Engineer: How does a small helical binder cover an oily, aromatic protein surface while accommodating the charged and polar groups around it?

Analyst: That is the problem posed by this target, a resolvase/invertase-type recombinase catalytic domain-containing protein from Bacillaceae. The structures and binding outcomes are all computed, with nothing measured.

Engineer: The target sequence is: MAFKKLPYKKALVVDVNGNLGHVSDLTEEFSIDIYSVFEIEDEEYKEVRRNIGLTLNFRELLSENDVDVIVVNSISDFSNFEQLFSLVHFFTFIKFNIVFANERIDTGKKQSLFEVLQYVQSSFSKAG

The starting minibinder, 67 residues long, is: MTKKELRDEIFKLLKEYFKEADKKDDYDQRELWPLLFDVTIAMKNGTKKTLKKIKKMLKRKIKKVKN

Here is the predicted structure of the unmutated complex.
């Protein structure tokens, strides 16, 4: 649940809806530099996700600039599970861990998988 | 079986599969995230037929990872 230590030094921030307060808290707490902030609805970013050549160039760009993590403000900022899962699929494909700052979930940590599973299950119980 | 009962069982199988996969030292847990999310989307939009297929697939994955 709480992070004691994060190994990351430089982040690409993906901005879901303009809320970055938890990103600021996390990156200040763990001394993570911000390489850039990409809006999730940015057309250039969307095009990168749709084209394998552009995807691989994007991965190389991030690696060349020493980006070692993706930071997102909160799971709760996403408008739907499809948007959330699309982001997780993409960065998993290019081998980057994602940290969700509000929930303190790191896709590279074993316990985070179970925490997200519990969150997802709860949302189905509520919805019926 | 209702959709709710099928979904409850699928979540139980997901937890079991992830727990068994976690026991493997060389298992890359980042490969488990797409499974969680793909199953979640299918459960949200799926028919009973789809849910039964997911249940069957997860039982196979559990059997395989225990070997």
């Amino acid at each position: 649940m709480a992070f004691k230590k994060l190994p990351y030094k430089k982040a690409l921030v993906v901005d879901v809806n303009g809320n970055l307060g938890h990103v600021s808290d996390l990156t200040e707490e763990f001394s993570i530099d911000i390489y850039s902030v990409f809006e999730i609805e940015d057309e250039e970013y969307k095009e990168v996700r749709r084209n394998i050549g552009l995807t691989l160039n994007f991965r190389e760009l991030l690696s060349e600039n020493d980006v070692d993590v993706i930071v997102v403000n909160s799971i709760s900022d996403f408008s739907n599970f499809e948007q959330l899962f699309s982001l997780v699929h993409f960065f998993t494909f290019i081998k980057f861990n994602i940290v969700f700052a509000n929930e303190r979930i790191d896709t590279g940590k074993k316990q985070s998988l179970f925490e997200v599973l519990q969150y997802v299950q709860s949302s189905f119980s509520k919805a019926g | 079986m209702t959709k709710k009962e099928l979904r409850d069982e699928i979540f139980k199988l997901l937890k079991e599969y992830f727990k068994e996969a976690d026991k493997k030292d060389d298992y890359d847990q980042r490969e488990l995230w797409p499974l969680l999310f793909d199953v979640t989307i299918a459960m949200k939009n799926g028919t009973k037929k789809t849910l039964k297929k997911i249940k069957k697939m997860l039982k196979r994955k559990i059997k395989k990872v225990k070997n």

Residues we discuss from 80 upward are the target's, and lower numbers are the binder's. What happens in the first trial, T40P?

Analyst: Predicted affinity is far lower. T40, in the binder's second helix, lies against target F81, F85, V120 and F124. Proline lacks a backbone NH and probably distorts that helix, and the variant cannot be placed reliably.

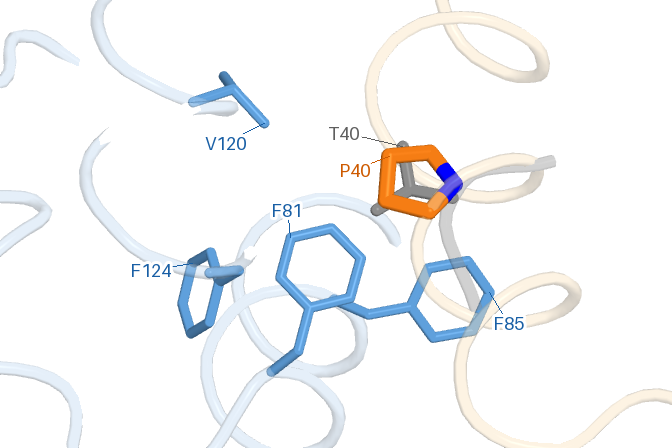
T40P beside target F81, F85, V120 and F124, with the old side chain gray, the new one orange and target residues blue. Throughout, dashed lines are the polar contacts of just the one model drawn; the text goes by what most predictions agree on, which may be fewer bonds.

Engineer: What about K15N/W33S/N45D?

Analyst: The calculation strongly disfavors it. In the first helix, K15 hydrogen-bonds to target Q121. In the second, W33 covers L113 and V116 and bonds to the T107 backbone, while N45 only grazes E82. No dependable complex emerges. Losing the large indole is a plausible cause, though no mutation is isolated.

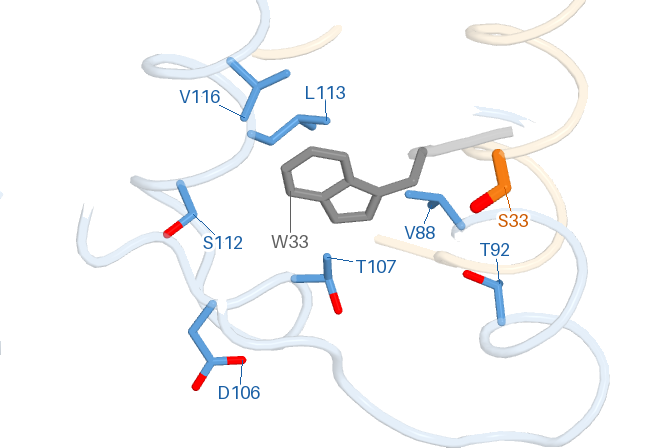
W33S laid onto the earlier pose, near target T107, S112, L113 and V116.

Engineer: And F18D?

Analyst: Predicted affinity falls sharply, and the binding position becomes uncertain. F18, in the first helix, rests on target L113, F114 and L117. Aspartate likely fails to cover that oily patch and is costly to strip of water.

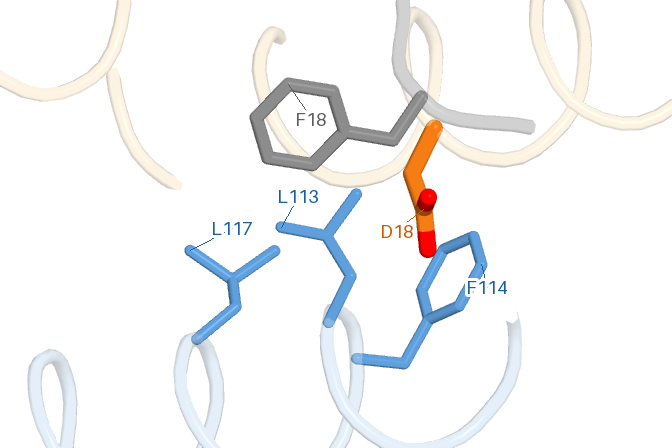
F18D laid onto the earlier pose, near target L113, F114 and L117.

Engineer: How does the neighboring K19I fare?

Analyst: Predicted affinity is about the same. Isoleucine settles against target F114, which lysine only brushes, but binder F37 loses V116. The changes may offset each other, and the starting design stays.

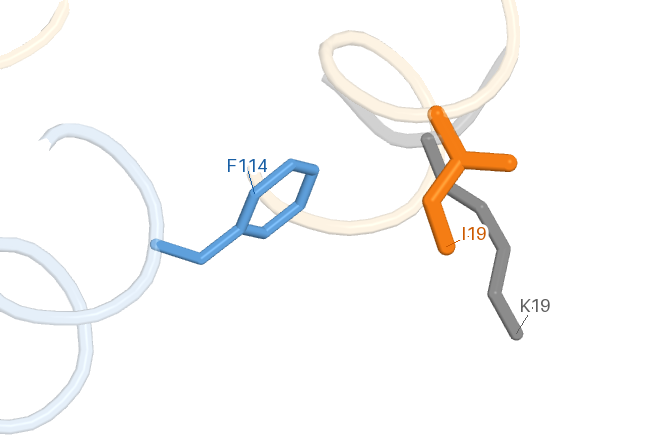
K19I beside target F114.

Engineer: What does L14Q/F18M/K19F do?

Analyst: It is heavily disfavored by the calculation, with no trustworthy placement. L14 and F18 both meet target L117, while K19 is peripheral. Making one polar and removing the other's ring probably weakens the first helix's hydrophobic face, though the effects are inseparable.

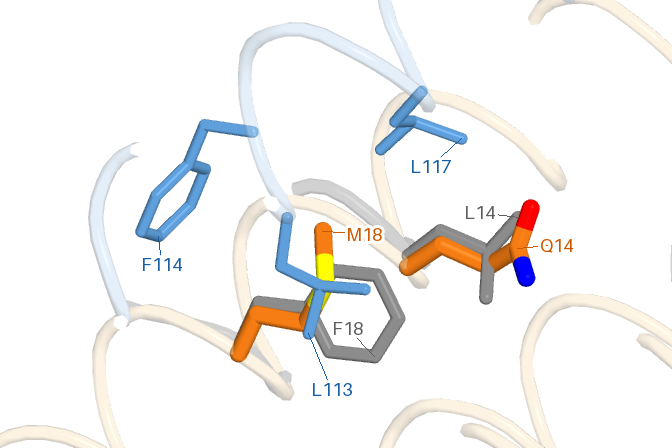
F18M and L14Q near target L113, F114 and L117.

Engineer: And F11A/W33V/P34S?

Analyst: Predicted affinity is much lower. F11 spans target L117, V120, Q121 and F124, W33 covers L113 and V116, and P34 meets H89. The new contacts are unresolved, but shrinking an aromatic residue on each helix probably removes too much buried surface.

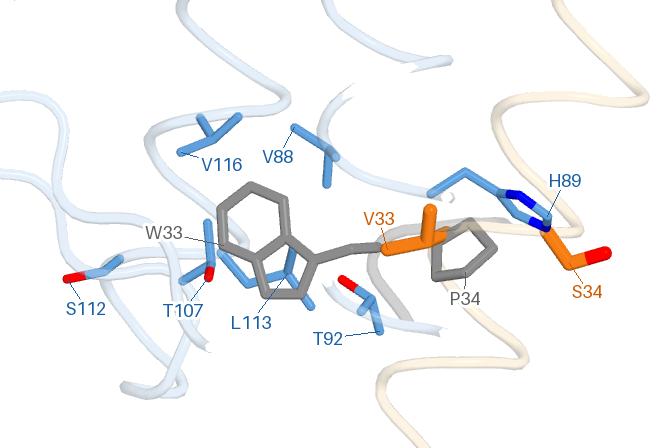
W33V and P34S near target H89, T107, L113 and V116.

Engineer: What about K15R?

Analyst: Predicted affinity is higher, making this the best design so far. Arginine keeps the hydrogen bond to target Q121 and leans on F114 instead of L117. Its longer reach and flat guanidinium may suit this mixed aromatic and polar edge, even though binder P34 loses H89 and F37 loses V116.

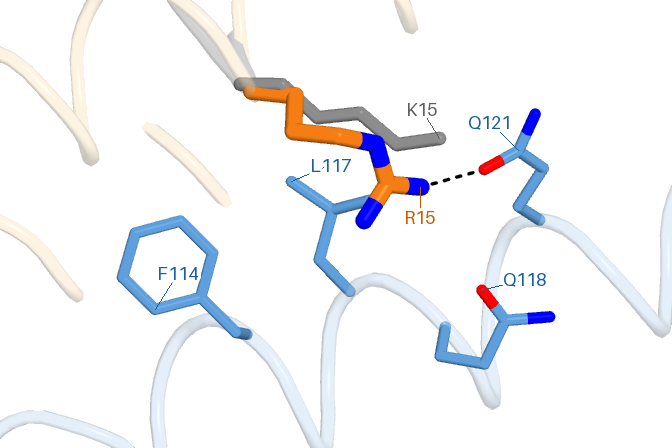
K15R among target F114, L117, Q118 and Q121.

Engineer: With R15 in place, how does F11Y do?

Analyst: The calculation disfavors it by a wide margin. Tyrosine retains target V120, Q121 and F124 and adds L117, but binder R15 loses its bond to Q121. The added hydroxyl may disturb that arrangement, although the contacts hardly explain so large a drop.

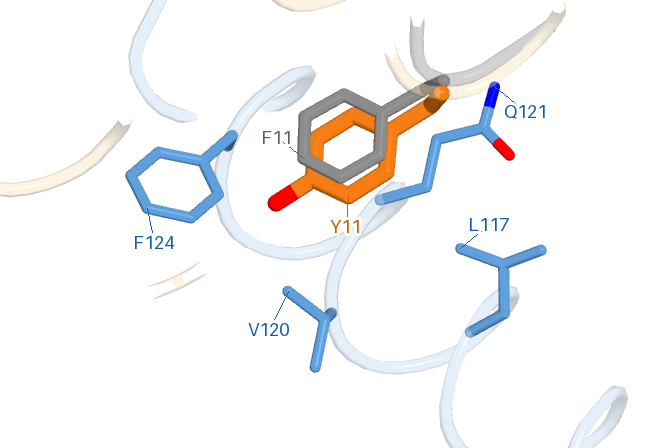
F11Y against target L117, V120, Q121 and F124.

Engineer: And K24W?

Analyst: Predicted affinity is lower. Neither residue at this loop position touches the target consistently, yet binder R30 loses T92 and W33 loses V88. Any effect is presumably indirect, perhaps a shift in the second helix.

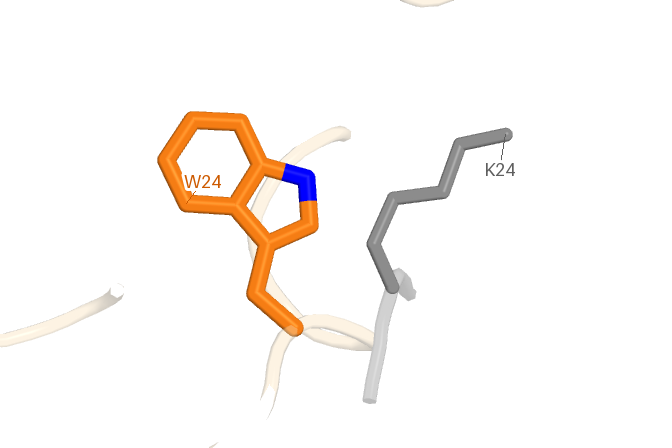
K24W with the old binder laid onto the new pose and no target residue near enough to draw.

Engineer: What comes of F11L/Q29E/R30E?

Analyst: A steep fall in predicted affinity. L11 keeps target Q121 but lets go of V120 and F124. Early in the second helix, E29 loses glutamine's hydrogen bond to the K110 backbone, while E30 trades T92 for a salt bridge with K95. That new ion pair apparently cannot offset the losses.

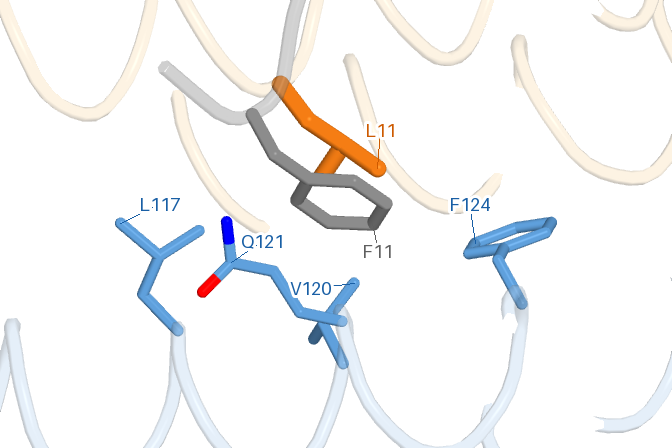
F11L near target L117, V120, Q121 and F124.

Engineer: And R7E/L14G/L36I?

Analyst: This is strongly disfavored by the calculation, and no reliable arrangement appears. R7 lies against target F124, L14 skims L117, and L36 meets V116 and L117. Glycine may loosen the first helix and isoleucine's branching may fit poorly, but neither can be singled out.

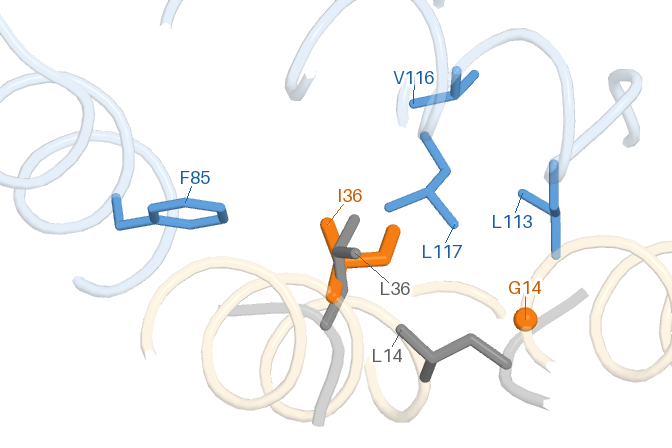
L36I and L14G near target F85, L113, V116 and L117.

Engineer: What about Q29R/I41M/N45Y?

Analyst: The calculation favors it, so it becomes the best design so far. R29 stays against target K110 but gives up the backbone bond. Farther along the second helix, M41 keeps E82 and exchanges F85 for F81. Y45 hydrogen-bonds to E82, where asparagine has no lasting contact. Binder R15 also gains a bond to Q118. Longer side chains may reach the site's edges better, but the credit belongs to the set.

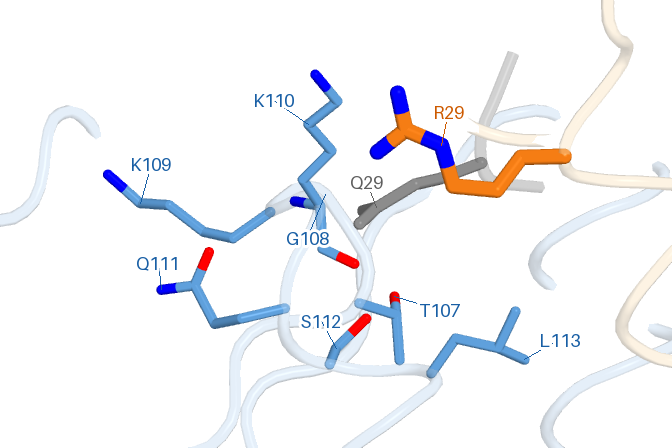
Q29R beside the target stretch from T107 to L113, including K110.

Engineer: From there, R15E/L32A/L36F?

Analyst: Predicted affinity drops a long way. E15 loses arginine's bonds to target Q118 and Q121, and A32 scarcely reaches L113, which leucine covers. F36 spreads over more of the hydrophobic surface, evidently without rescuing the combination.

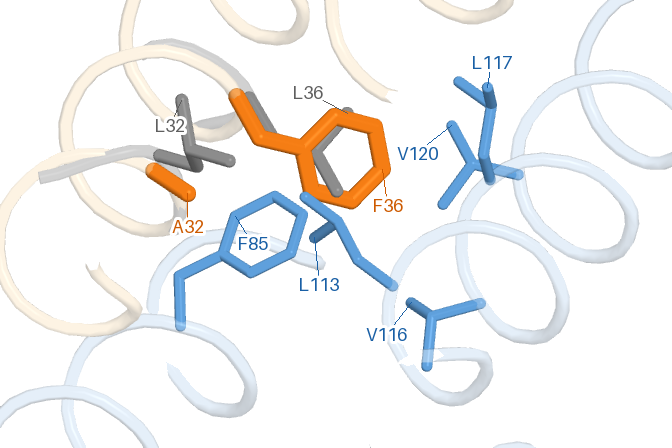
L36F and L32A near target F85, L113, V116, L117 and V120.

Engineer: And F11L/M43V/K44N?

Analyst: Predicted affinity is far lower, with no credible placement. Binder F11, M43 and K44 all touch target F124. Shortening them together probably leaves that ring poorly covered.

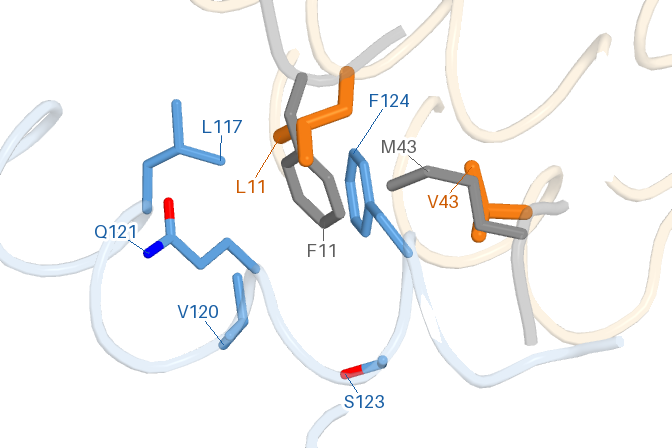
F11L and M43V near target L117, V120, Q121 and F124.

Engineer: What does L36F do alone?

Analyst: It leaves predicted affinity essentially unchanged and is not kept. The ring adds target V116 and V120 to leucine's F85 and L117, but binder L14 loses L117 and T40 loses V120, so contact seems merely redistributed. This suggests that R15E, L32A or the combination accounts for the drop with R15E/L32A/L36F.

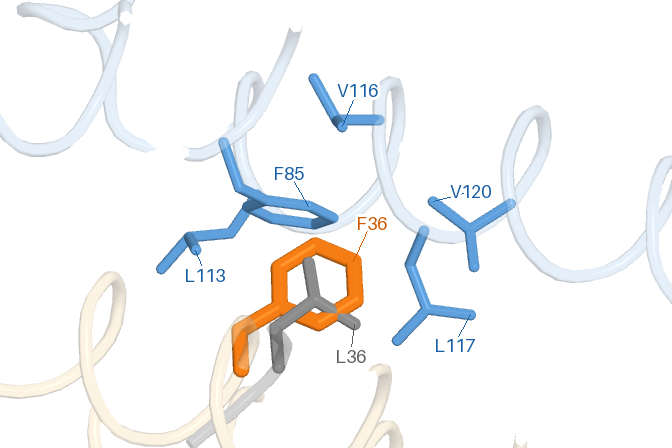
L36F against target F85, L113, V116, L117 and V120.

Engineer: How about R15Q/D22Y/F37L?

Analyst: The calculation finds little difference, so the best design so far stands. Q15 loses the bonds to target Q118 and Q121, and L37 keeps F85 but not E82. Y22, late in the first helix, gives up aspartate's salt bridge with K110 yet reaches L113 and F114. Gains and losses may cancel.

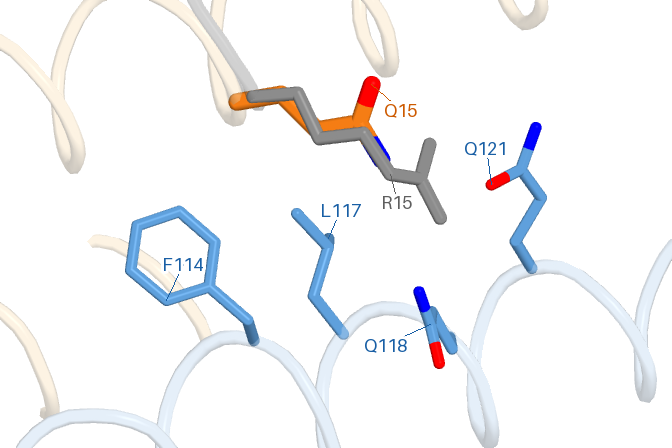
R15Q near target F114, L117, Q118 and Q121.

Engineer: And D22M?

Analyst: Predicted affinity is higher, and this is now the best design so far. Methionine sacrifices the salt bridge but still touches target K110 and extends onto L113 and F114, while binder L36 regains V116. Covering nonpolar surface here seems worth more than an ion pair that competes with water.

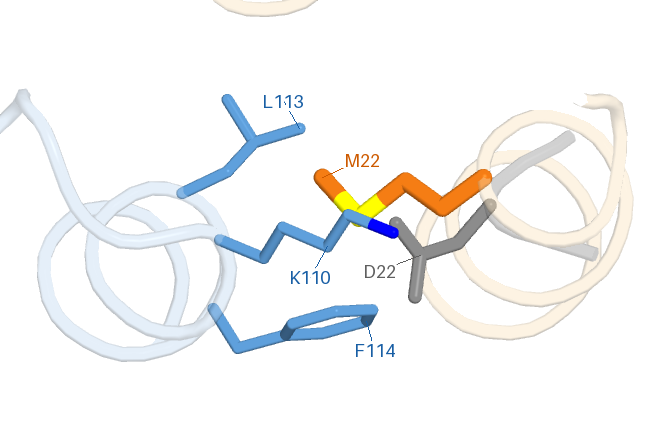
D22M beside target K110, L113 and F114.

Engineer: What happens with L14W/M22E/F37D?

Analyst: The calculation heavily disfavors it and yields no dependable complex. L14 meets target L117, M22 covers L113 and F114, and F37 lies against F85 and E82. Tryptophan may crowd the interface, and the new carboxylates would face oily surface, with D37 possibly repelled by E82. Their individual shares are unknown.

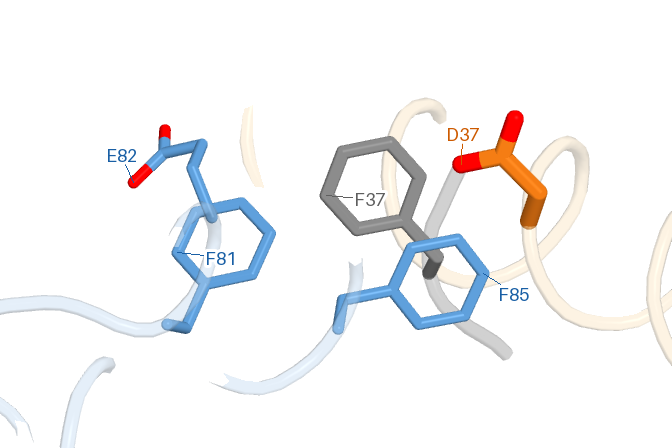
F37D near target F81, E82 and F85.

Engineer: Which design is best overall?

Analyst: The one carrying K15R/D22M/Q29R/I41M/N45Y. Its predicted affinity is far higher than the starting design's, and its interface is confidently modelled.

Its sequence is: MTKKELRDEIFKLLREYFKEAMKKDDYDRRELWPLLFDVTMAMKYGTKKTLKKIKKMLKRKIKKVKN

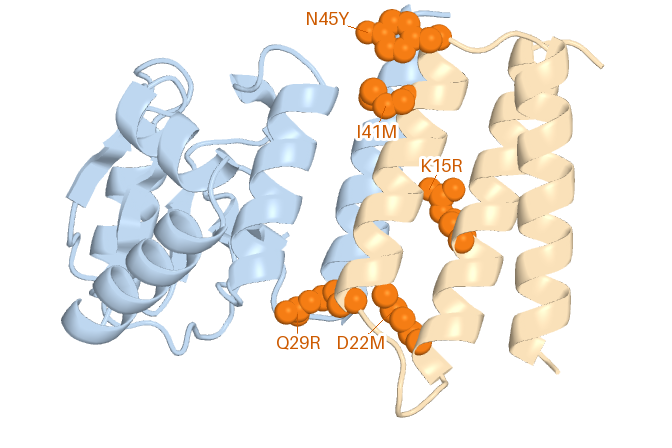
The final complex, with the target pale blue, the binder pale orange and side chains that differ from the start as orange spheres.

Engineer: What does this target want from a binder?

Analyst: The predictions favor broad hydrophobic coverage from both helices. Binder F11 covers target V120 and F124, F18 covers L113, F114 and L117, and W33 spans F85, V88, L113 and V116. Nonpolar L14, L32, L36 and F37 fill in, and M43 and K44 flank F124. Evidence is most direct for F11 and F18, while W33 changes only in combinations.

At the edges, the predictions favor long side chains: arginine at binder position 15 bonding to target Q118 and Q121, methionine at 22 reaching L113 and F114, and, as a set, R29, M41 and Y45, with that tyrosine bonding to E82. They argue against proline at 40, tyrosine at 11, tryptophan at loop position 24, carboxylates facing the oily patch and shrinking the central aromatics. Extra contacts alone, as with K19I or L36F, need not raise predicted affinity.